Shaping a minibinder for an Acinetobacter Imm45 family immunity protein

Target sequence: MNWSKLVDNPNIRIQRGMLFKFEKKYPFKEEVIMMTCEEGFNPFGLGLISLTGAQAGDNMYTLFPNEATRNGLMSKSLIENWNEWVYPNCNINEVMIHEGLSAHEL

Starting binder, 81 residues: MSEELLEEYYNVMAEAYIEIKRVAVELGIDPLDLASEARRVIEQIYRYRDEGLSPEEAKEKLEEELEEFVERYLRRRRRRR

Predicted structure:
């Protein structure tokens, strides 16, 4: 239920509604929170939408490759490809994961 | 449209997101600051699909658009310098 380091969770399945938190570094530091979302026209489509900042709730920020999601996206795969798929030049040890919000947490 | 064709278009979009981040790094731009450009590119890919282009045709047009974006950006940076 609490935030934990993504790298400390290498053997979980990434599911819609899970959250990721990291820091945008440039030009100004800003905490970024993204949520895992399904892509509606592809049965295995999965990506991230931003929940914070000027682009919050706008368009999908990224889509994960179909080969990575076809049999379920494992966190280990996301850890290994974070810089290519999500945020380049990121310190992966600073990325936090949360299993998803509930009404009590809001 | 067949499931295979839908998967191919999905992968064109996923590749576009990866390429936009790579271009951002090459230009010294934070990828989060290219959201408007990314949205425009993805909307264009949907338009290509709706117009009946093949995924291969859409990918070729995407590559051309990204190359044109880079050229325009570099031209503007030289003038402001």
């Amino acid at each position: 239920m609490n935030w934990s380091k993504l790298v400390d969770n290498p053997n979980i399945r990434i599911q819609r509604g899970m959250l990721f938190k990291f820091e945008k570094k440039y030009p100004f530091k800003e905490e970024v929170i993204m949520m895992t979302c399904e892509e509606g026209f592809n049965p295995f489509g999965l990506g991230l939408i931003s929940l914070t900042g000027a682009q919050a709730g706008d368009n999908m920020y990224t889509l994960f490759p179909n080969e990575a999601t076809r049999n379920g996206l494992m966190s280990k795969s996301l850890i290994e490809n974070w810089n290519e798929w999500v945020y380049p030049n990121c310190n992966i040890n600073e990325v936090m994961i949360h299993e998803g919000l509930s009404a009590h947490e809001l | 449209m067949s499931e295979e064709l839908l998967e191919e278009y999905y992968n064109v979009m996923a590749e576009a997101y990866i390429e936009i981040k790579r271009v951002a790094v090459e230009l010294g731009i934070d990828p989060l600051d290219l959201a408007s450009e990314a949205r425009r590119v993805i909307e264009q890919i949907y338009r290509y699909r709706d117009e009946g282009l093949s995924p291969e045709e859409a990918k070729e047009k995407l590559e051309e658009e990204l190359e044109e974006f880079v050229e325009r950006y570099l031209r503007r940076r030289r003038r402001r310098r």

The site on this immunity protein is built largely from loops. The binder's first helix runs from target Asn66 past target Leu63 to target Trp85 and Pro88, while the following loop and second helix meet target Lys24, Asp58, Tyr61 and Tyr87. All structures and binding outcomes here come from computation, not experiment.

Each design modifies the parent sequence, meaning the best so far. Residues belong to the binder unless marked as the target's.

What follows from Ala14→Phe, Tyr17→Phe, Asp30→Leu and Pro31→Lys? Ala14 and Tyr17 share target Leu63, Asp30 hydrogen-bonds to target Tyr87, and Pro31 rests on target Pro88.

Prediction: Binding is far less likely, and the model cannot place the binder reliably. Crowding at position 14 or lost hydrogen bonds could be responsible.

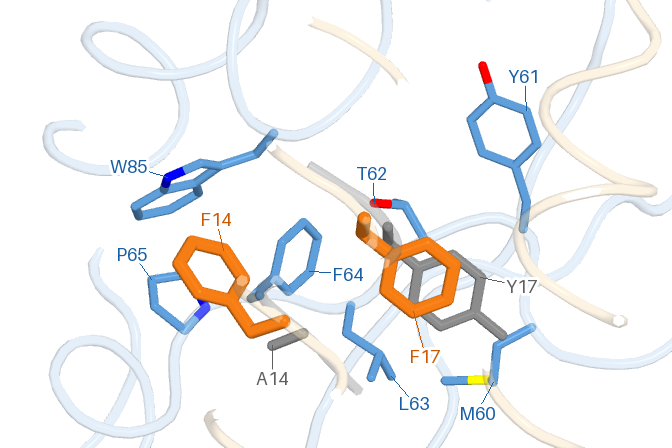
Tyr17→Phe and Ala14→Phe near target Met60 and Leu63, with old side chains gray, new ones orange and target residues blue. Here and below, any dashes link polar atoms that lie close in one sampled model; the text counts only contacts that most of the models share.

How do Tyr10→Trp, Tyr17→Phe and Ile18→Val affect the first helix? Tyr10 lies among target Glu39, Asn42, Gly45 and Leu63, Tyr17 bonds to the backbone of target Met60, and Ile18 meets target Glu84 and Trp85.

Prediction: The modelled interaction gets stronger, and this becomes the parent sequence. Trp10 keeps a hydrogen bond to the backbone of target Phe64, adds one to target Asn66 and presses against target Leu46. Phe17 loses contacts and Val18 keeps the same partners, so the larger ring at position 10 is the likeliest contributor, though it is not tested alone.

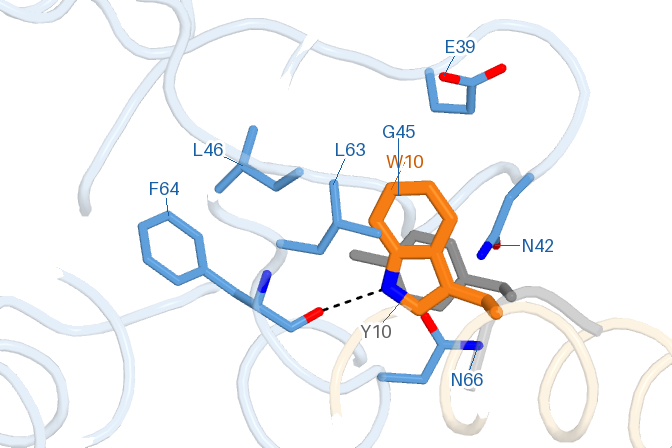
Tyr10→Trp among target Leu46, Phe64 and Asn66.

What about Glu7→Gln, Ala14→Gly, Arg22→Lys and Arg39→Gln? Glu7 forms a salt bridge with target Arg70, Ala14 touches target Leu63, Arg22 grazes target Glu84, and Arg39 bonds to the backbone of target Met60.

Prediction: Modelled binding hardly changes, and the parent sequence stays. Gln7 meets target Phe44 and Asn66, and Gln39 meets target Asn59 and Tyr61, perhaps offsetting the lost bonds.

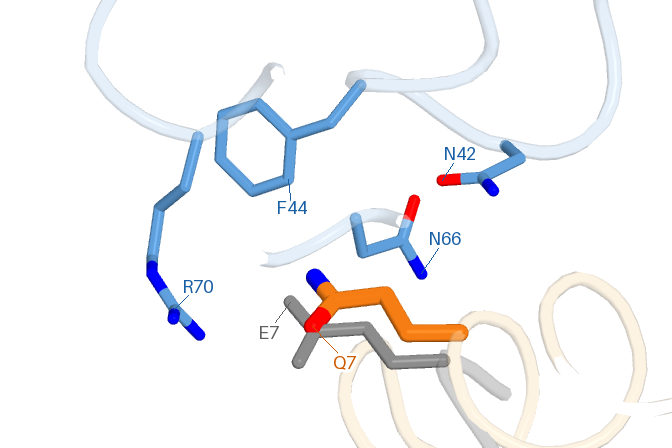
Glu7→Gln beside target Phe44, Asn66 and Arg70.

Do Phe17→Tyr, Val18→Ile and Val25→Ala matter? These first-helix positions cover target Leu63, Trp85 and Pro88, respectively.

Prediction: The design is about as likely to bind, by the model, and is not kept. All three retain their partners, suggesting tolerance for modest size changes.

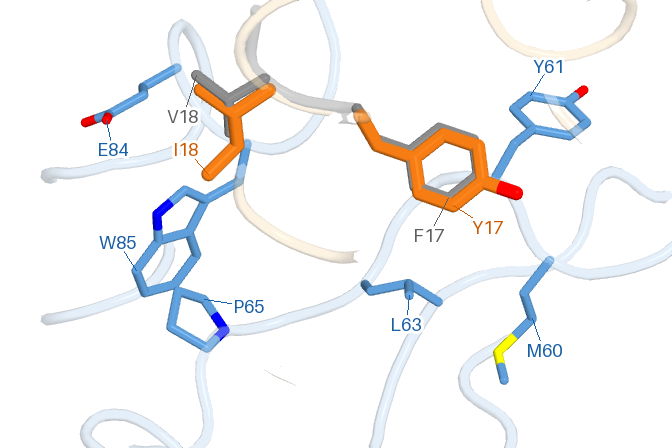
Phe17→Tyr and Val18→Ile near target Tyr61, Leu63 and Trp85.

What comes of Glu7→His, Asn11→Trp, Asp30→Gln and Glu37→Asn? Glu7 pairs with target Arg70, Asn11 bonds to target Asn66 and Glu67, and Asp30 to target Tyr87. Glu37 has no regular partner.

Prediction: These substitutions are predicted to diminish binding sharply, leaving no dependable complex. Bulky tryptophan may fit poorly in Asn11's polar setting.

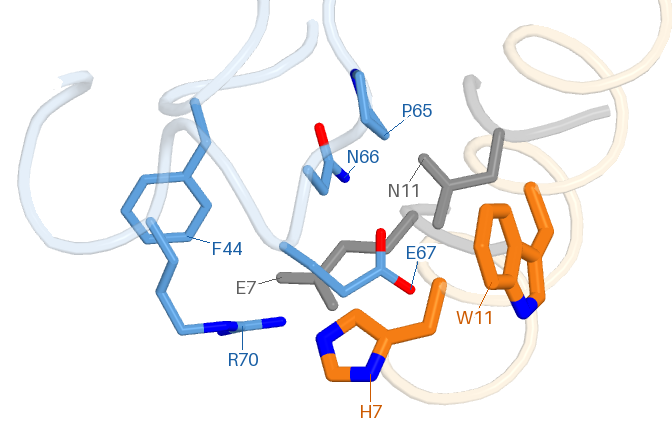
Glu7→His and Asn11→Trp overlaid on the parent complex near target Asn66, Glu67 and Arg70.

How does the binder respond to Trp10→Asn, Lys21→Leu, Asp30→Val and Ser36→Thr? Trp10 sits against target Leu46, Asp30 against target Tyr87, and Ser36 against target Gln55. Lys21 hydrogen-bonds to target Thr62 and the backbones of target Tyr61, Trp85 and Val86.

Prediction: It is much less likely to bind, by the model, and its placement is uncertain. Removing both a large ring and a hydrogen-bonding amine probably loosens two anchors.

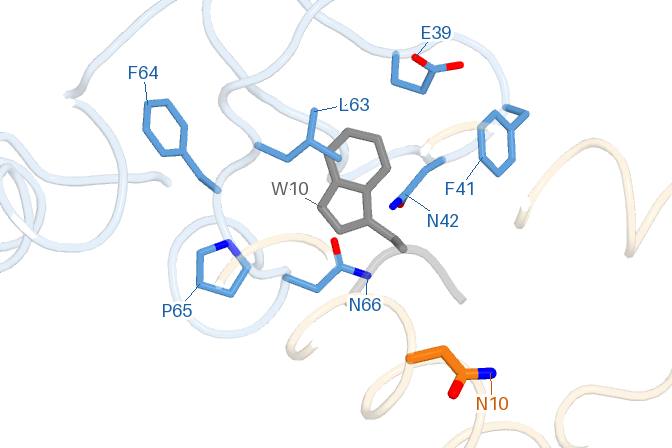
Trp10→Asn overlaid on the parent complex near target Asn42, Leu63 and Phe64.

Where do Lys21→Asn, Asp30→Phe, Ser36→Tyr and Arg77→Glu lead? Lys21 reaches the target backbone, Asp30 bonds to target Tyr87, and Ser36 touches target Gln55 and Tyr61. Arg77, in the third helix, makes no lasting contact.

Prediction: The modelled interaction gets much weaker. Asn21 touches only target Pro88, apparently too short for lysine's bonds. Phe30 also loses its hydrogen bond, although Tyr36 gains one to target Asp58.

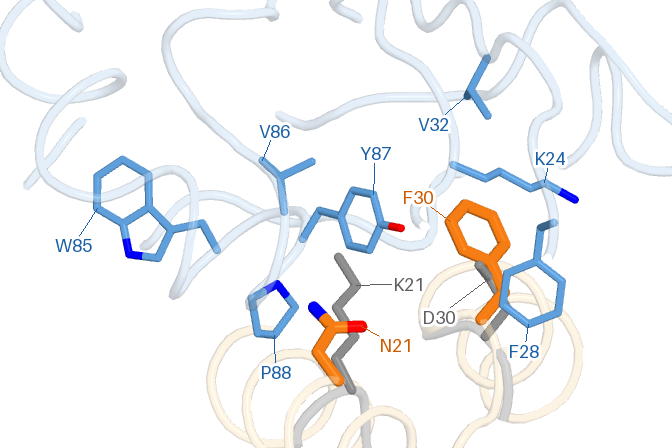
Lys21→Asn and Asp30→Phe near target Lys24, Tyr87 and Pro88.

What happens with Val18→Met, Lys21→Ile, Leu32→Val and Ala35→Val? Val18 and Lys21 contact target Trp85, while Leu32 and Ala35 in the second helix lean on target Tyr61.

Prediction: Binding becomes far less likely, with no trustworthy arrangement modelled. Isoleucine's side chain cannot donate lysine's hydrogen bonds, a plausible cause.

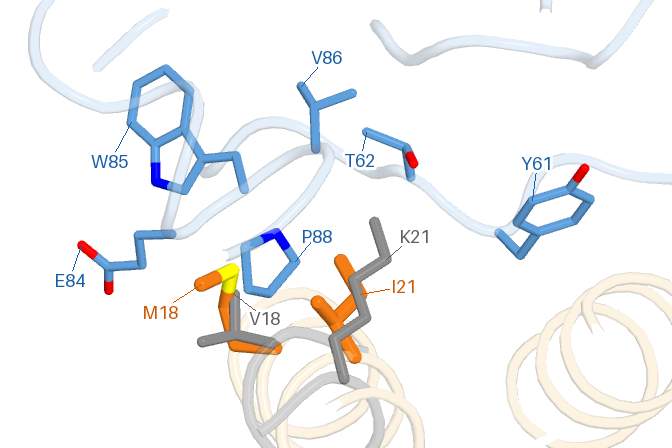
Lys21→Ile and Val18→Met overlaid on the parent complex near target Tyr61, Glu84 and Trp85.

How do Ala14→Met, Val18→Ala, Pro31→Leu and Glu37→Asp fare? Ala14 meets target Leu63, Val18 target Trp85, and Pro31 target Tyr87 and Pro88. Glu37 lacks a steady partner.

Prediction: They are predicted to diminish binding greatly. Met14 reaches target Phe64 and Pro65, but Ala18 loses contact and Leu31 trades target Tyr87 for target Tyr61. Lys21 drops two backbone bonds, suggesting that added bulk shifts the binder.

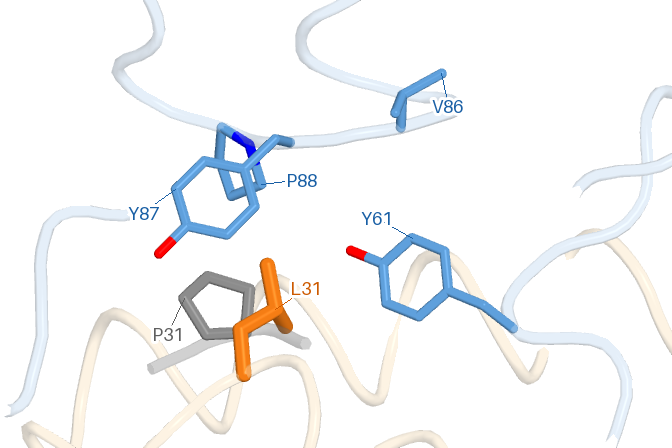
Pro31→Leu beside target Tyr61, Tyr87 and Pro88.

What is the effect of Lys21→Ile, Ile29→Val, Tyr46→Arg and Arg49→Leu? Lys21 links target Tyr61 and Trp85, Ile29 has no stable contact, and Tyr46 touches target Phe41, which Arg49 only brushes.

Prediction: The model finds binding much less likely and settles on no clear complex. Losing Lys21's amine is again the main suspect.

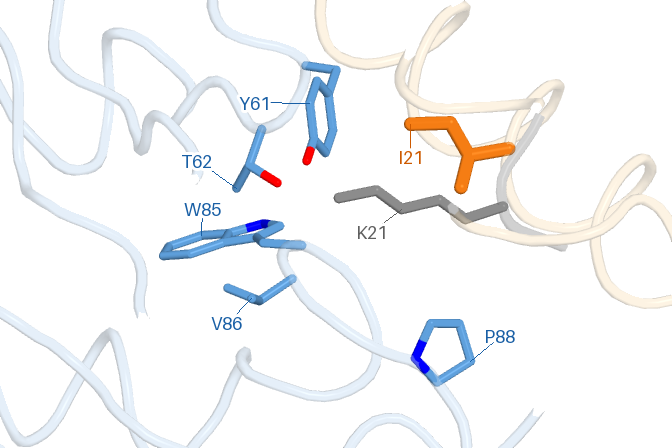
Lys21→Ile overlaid on the parent complex near target Thr62, Trp85 and Val86.

And Lys21→Arg with Arg40→Ala and Arg49→Asn? Lys21 bonds to three target backbone sites, whereas Arg40 and Arg49 merely skim target Asp58 and Phe41, respectively.

Prediction: The modelled interaction holds about level, and the parent sequence stays. Arg21 bonds to the backbones of target Tyr61, Glu84 and Trp85, so another long, positive hydrogen-bond donor appears to serve.

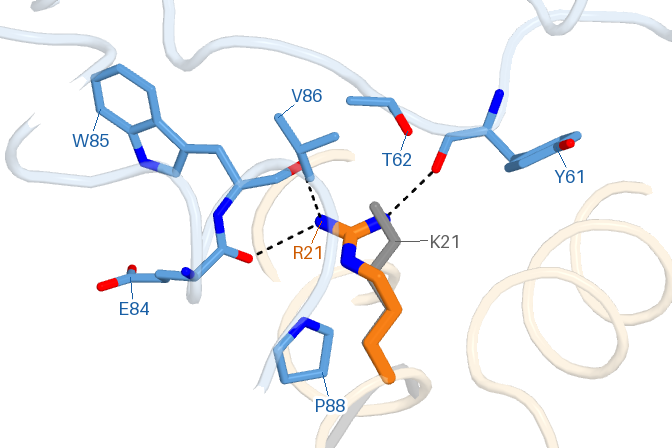
Lys21→Arg among target Tyr61, Glu84 and Trp85.

What do Val18→Ala, Lys21→Gly, Arg22→Ala and Tyr46→Lys do? The first three lie by target Glu84 or Trp85, and Tyr46 rests on target Phe41.

Prediction: The design is far less likely to bind, by the model, and has no reliable bound position. Glycine removes Lys21's bonds and may also destabilize the helix.

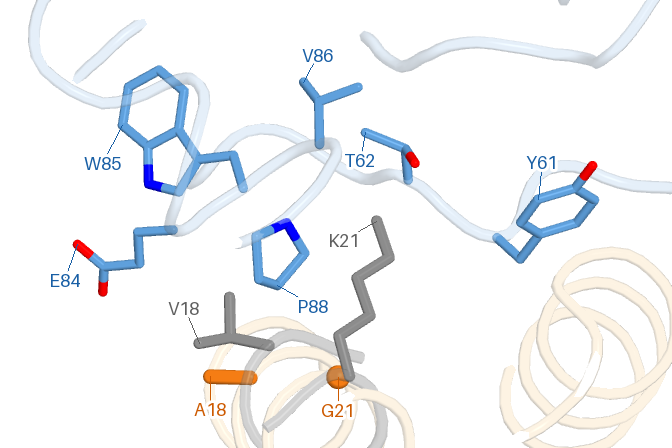
Lys21→Gly and Val18→Ala overlaid on the parent complex near target Glu84, Trp85 and Val86.

How does a design with Glu3→Leu, Leu6→Arg, Phe17→Tyr and Ala35→Val compare? Glu3 and Leu6 make no sustained contact, while Phe17 and Ala35 touch target Tyr61.

Prediction: The set is predicted to boost binding and becomes the parent sequence. Leu3 meets target Pro43 and Phe44, and Arg6 and Tyr9 meet target Phe41. Tyr17 rests on target Leu63, and Val35 on target Tyr61. Covering the target's hydrophobic loop probably helps, although no substitution is isolated.

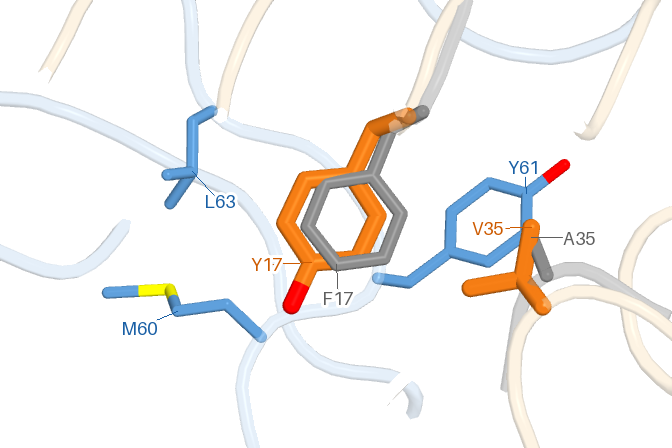
Phe17→Tyr and Ala35→Val near target Met60, Tyr61 and Leu63.

What results from Met1→Arg, Trp10→Tyr, Val18→Ala and Arg39→Tyr? Met1 touches target Phe41, Trp10 target Leu46, and Val18 target Trp85. Arg39 pairs with target Asp58 and bonds to the neighboring backbone.

Prediction: The modelled interaction gets weaker. Tyr10 remains well engaged, but Arg1 disengages, Ala18 only grazes target Glu84, and Tyr39 lacks arginine's salt bridge and hydrogen bonds. These losses may add up.

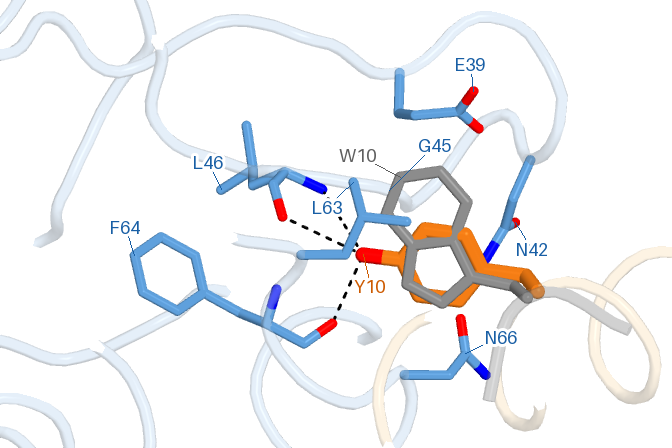
Trp10→Tyr among target Leu46, Leu63 and Phe64.

What changes with Leu3→Tyr, Trp10→Phe and Leu32→Met? Leu3 covers target Pro43 and Phe44, Trp10 bonds to the backbone of target Phe64, and Leu32 nestles among target Val32, Met34, Tyr61 and Tyr87.

Prediction: Binding is predicted to diminish steeply. Tyr3 and Met32 keep the old partners, but Phe10 loses the backbone bond. Tryptophan and tyrosine can both donate it, so a ring alone may be insufficient.

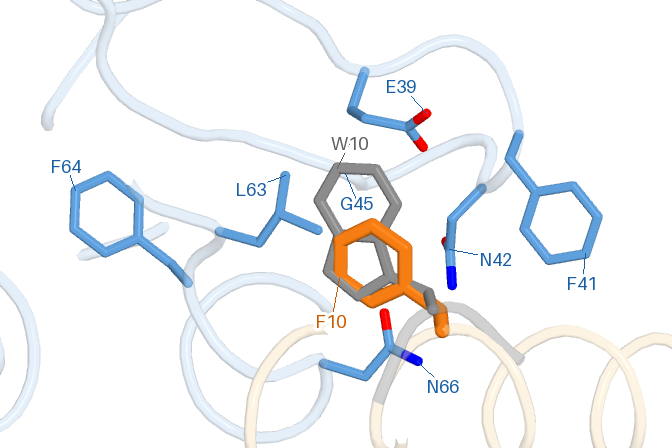
Trp10→Phe among target Phe41, Leu63 and Phe64.

How about Leu3→Asn, Glu7→Arg and Pro31→Ala? Leu3 lies on target Phe44, Glu7 pairs with target Arg70, and Pro31 meets target Tyr87 and Pro88.

Prediction: This design is less likely to bind, by the model. Ala31 keeps its partners, but Asn3 loses the hydrophobic loop and Arg7 sits near target Arg70, where like charges probably repel.

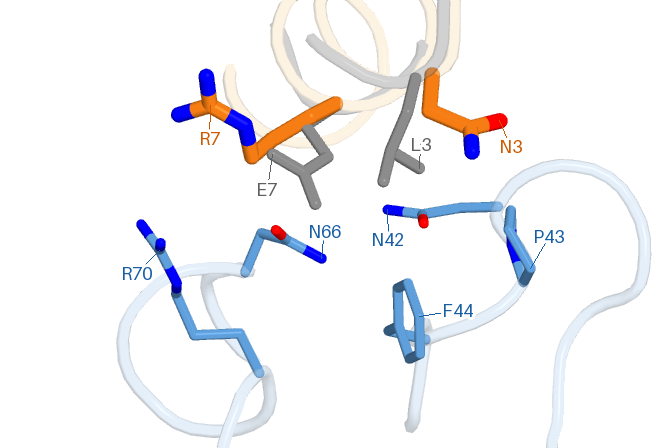
Glu7→Arg and Leu3→Asn near target Pro43, Phe44 and Arg70.

What follows Glu7→Gln, Asn11→Asp, Tyr46→Glu and Arg49→Gln? The first pair bonds to target Asn66, and the second touches target Phe41.

Prediction: Modelled binding is essentially unchanged, so the parent sequence stays. Gln7 and Asp11 still bond to target Asn66. Positions 46 and 49 largely release target Phe41, suggesting those contacts are dispensable.

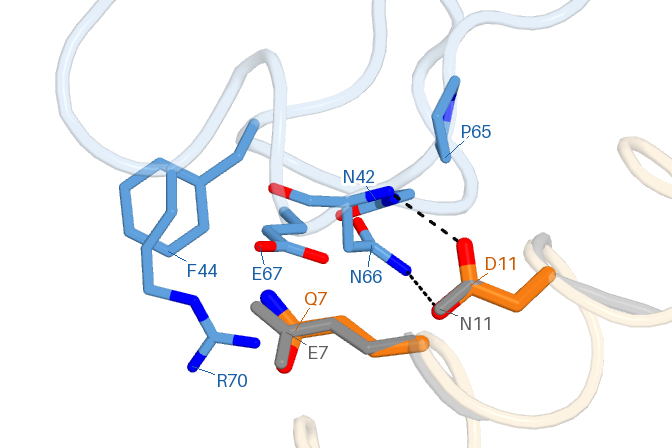
Glu7→Gln and Asn11→Asp near target Asn66, Glu67 and Arg70.

How do Glu7→Lys, Val18→Ile, Lys21→Asn and Val35→Leu play out? Glu7 pairs with target Arg70, Val18 and Lys21 contact target Trp85, and Val35 touches target Tyr61.

Prediction: The modelled interaction gets far weaker. Ile18 keeps its partners, but Lys7 loses the salt bridge and Leu35 makes only glancing contact. Asn21 again lacks lysine's hydrogen bonds, probably a major cost.

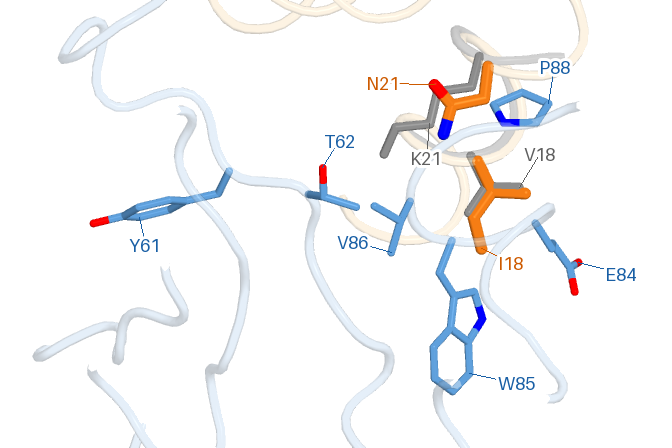
Lys21→Asn and Val18→Ile near target Thr62, Trp85 and Pro88.

The best design carries Glu3→Leu, Leu6→Arg, Tyr10→Trp, Ile18→Val and Ala35→Val, with position 17 back at tyrosine. It is far more likely to bind than the start, by the model, and its interface is confidently predicted.

Final sequence: MSLELREEYWNVMAEAYVEIKRVAVELGIDPLDLVSEARRVIEQIYRYRDEGLSPEEAKEKLEEELEEFVERYLRRRRRRR

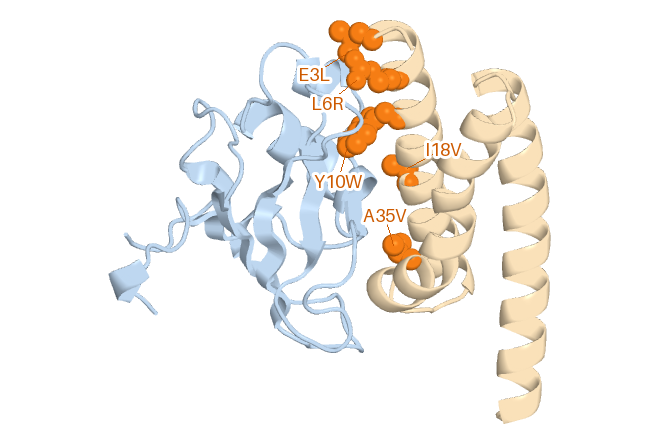
The final complex, with the target pale blue, the binder pale orange and side chains that differ from the start as orange spheres.

Against this target, the predictions favor two anchors on the first helix. Position 10 suits an aromatic hydrogen-bond donor, preferably tryptophan, reaching the backbone of target Phe64. Position 21 suits lysine or arginine, bridging the backbones of target Tyr61 and Trp85. Around them, the favored designs have a hydrophobic residue at 3 for target Pro43 and Phe44, a small one at 14, an aromatic at 17 and valine or isoleucine at 18. They also keep glutamate or glutamine at 7, and Asp30, Pro31 and Leu32 by target Tyr87.

The predictions disfavor short or nonpolar side chains at 21, phenylalanine or asparagine at 10, bulk at 14, alanine at 18 and positive charge facing target Arg70. Because the substitutions come in groups, each preference is an inference, with the one at position 21 best supported.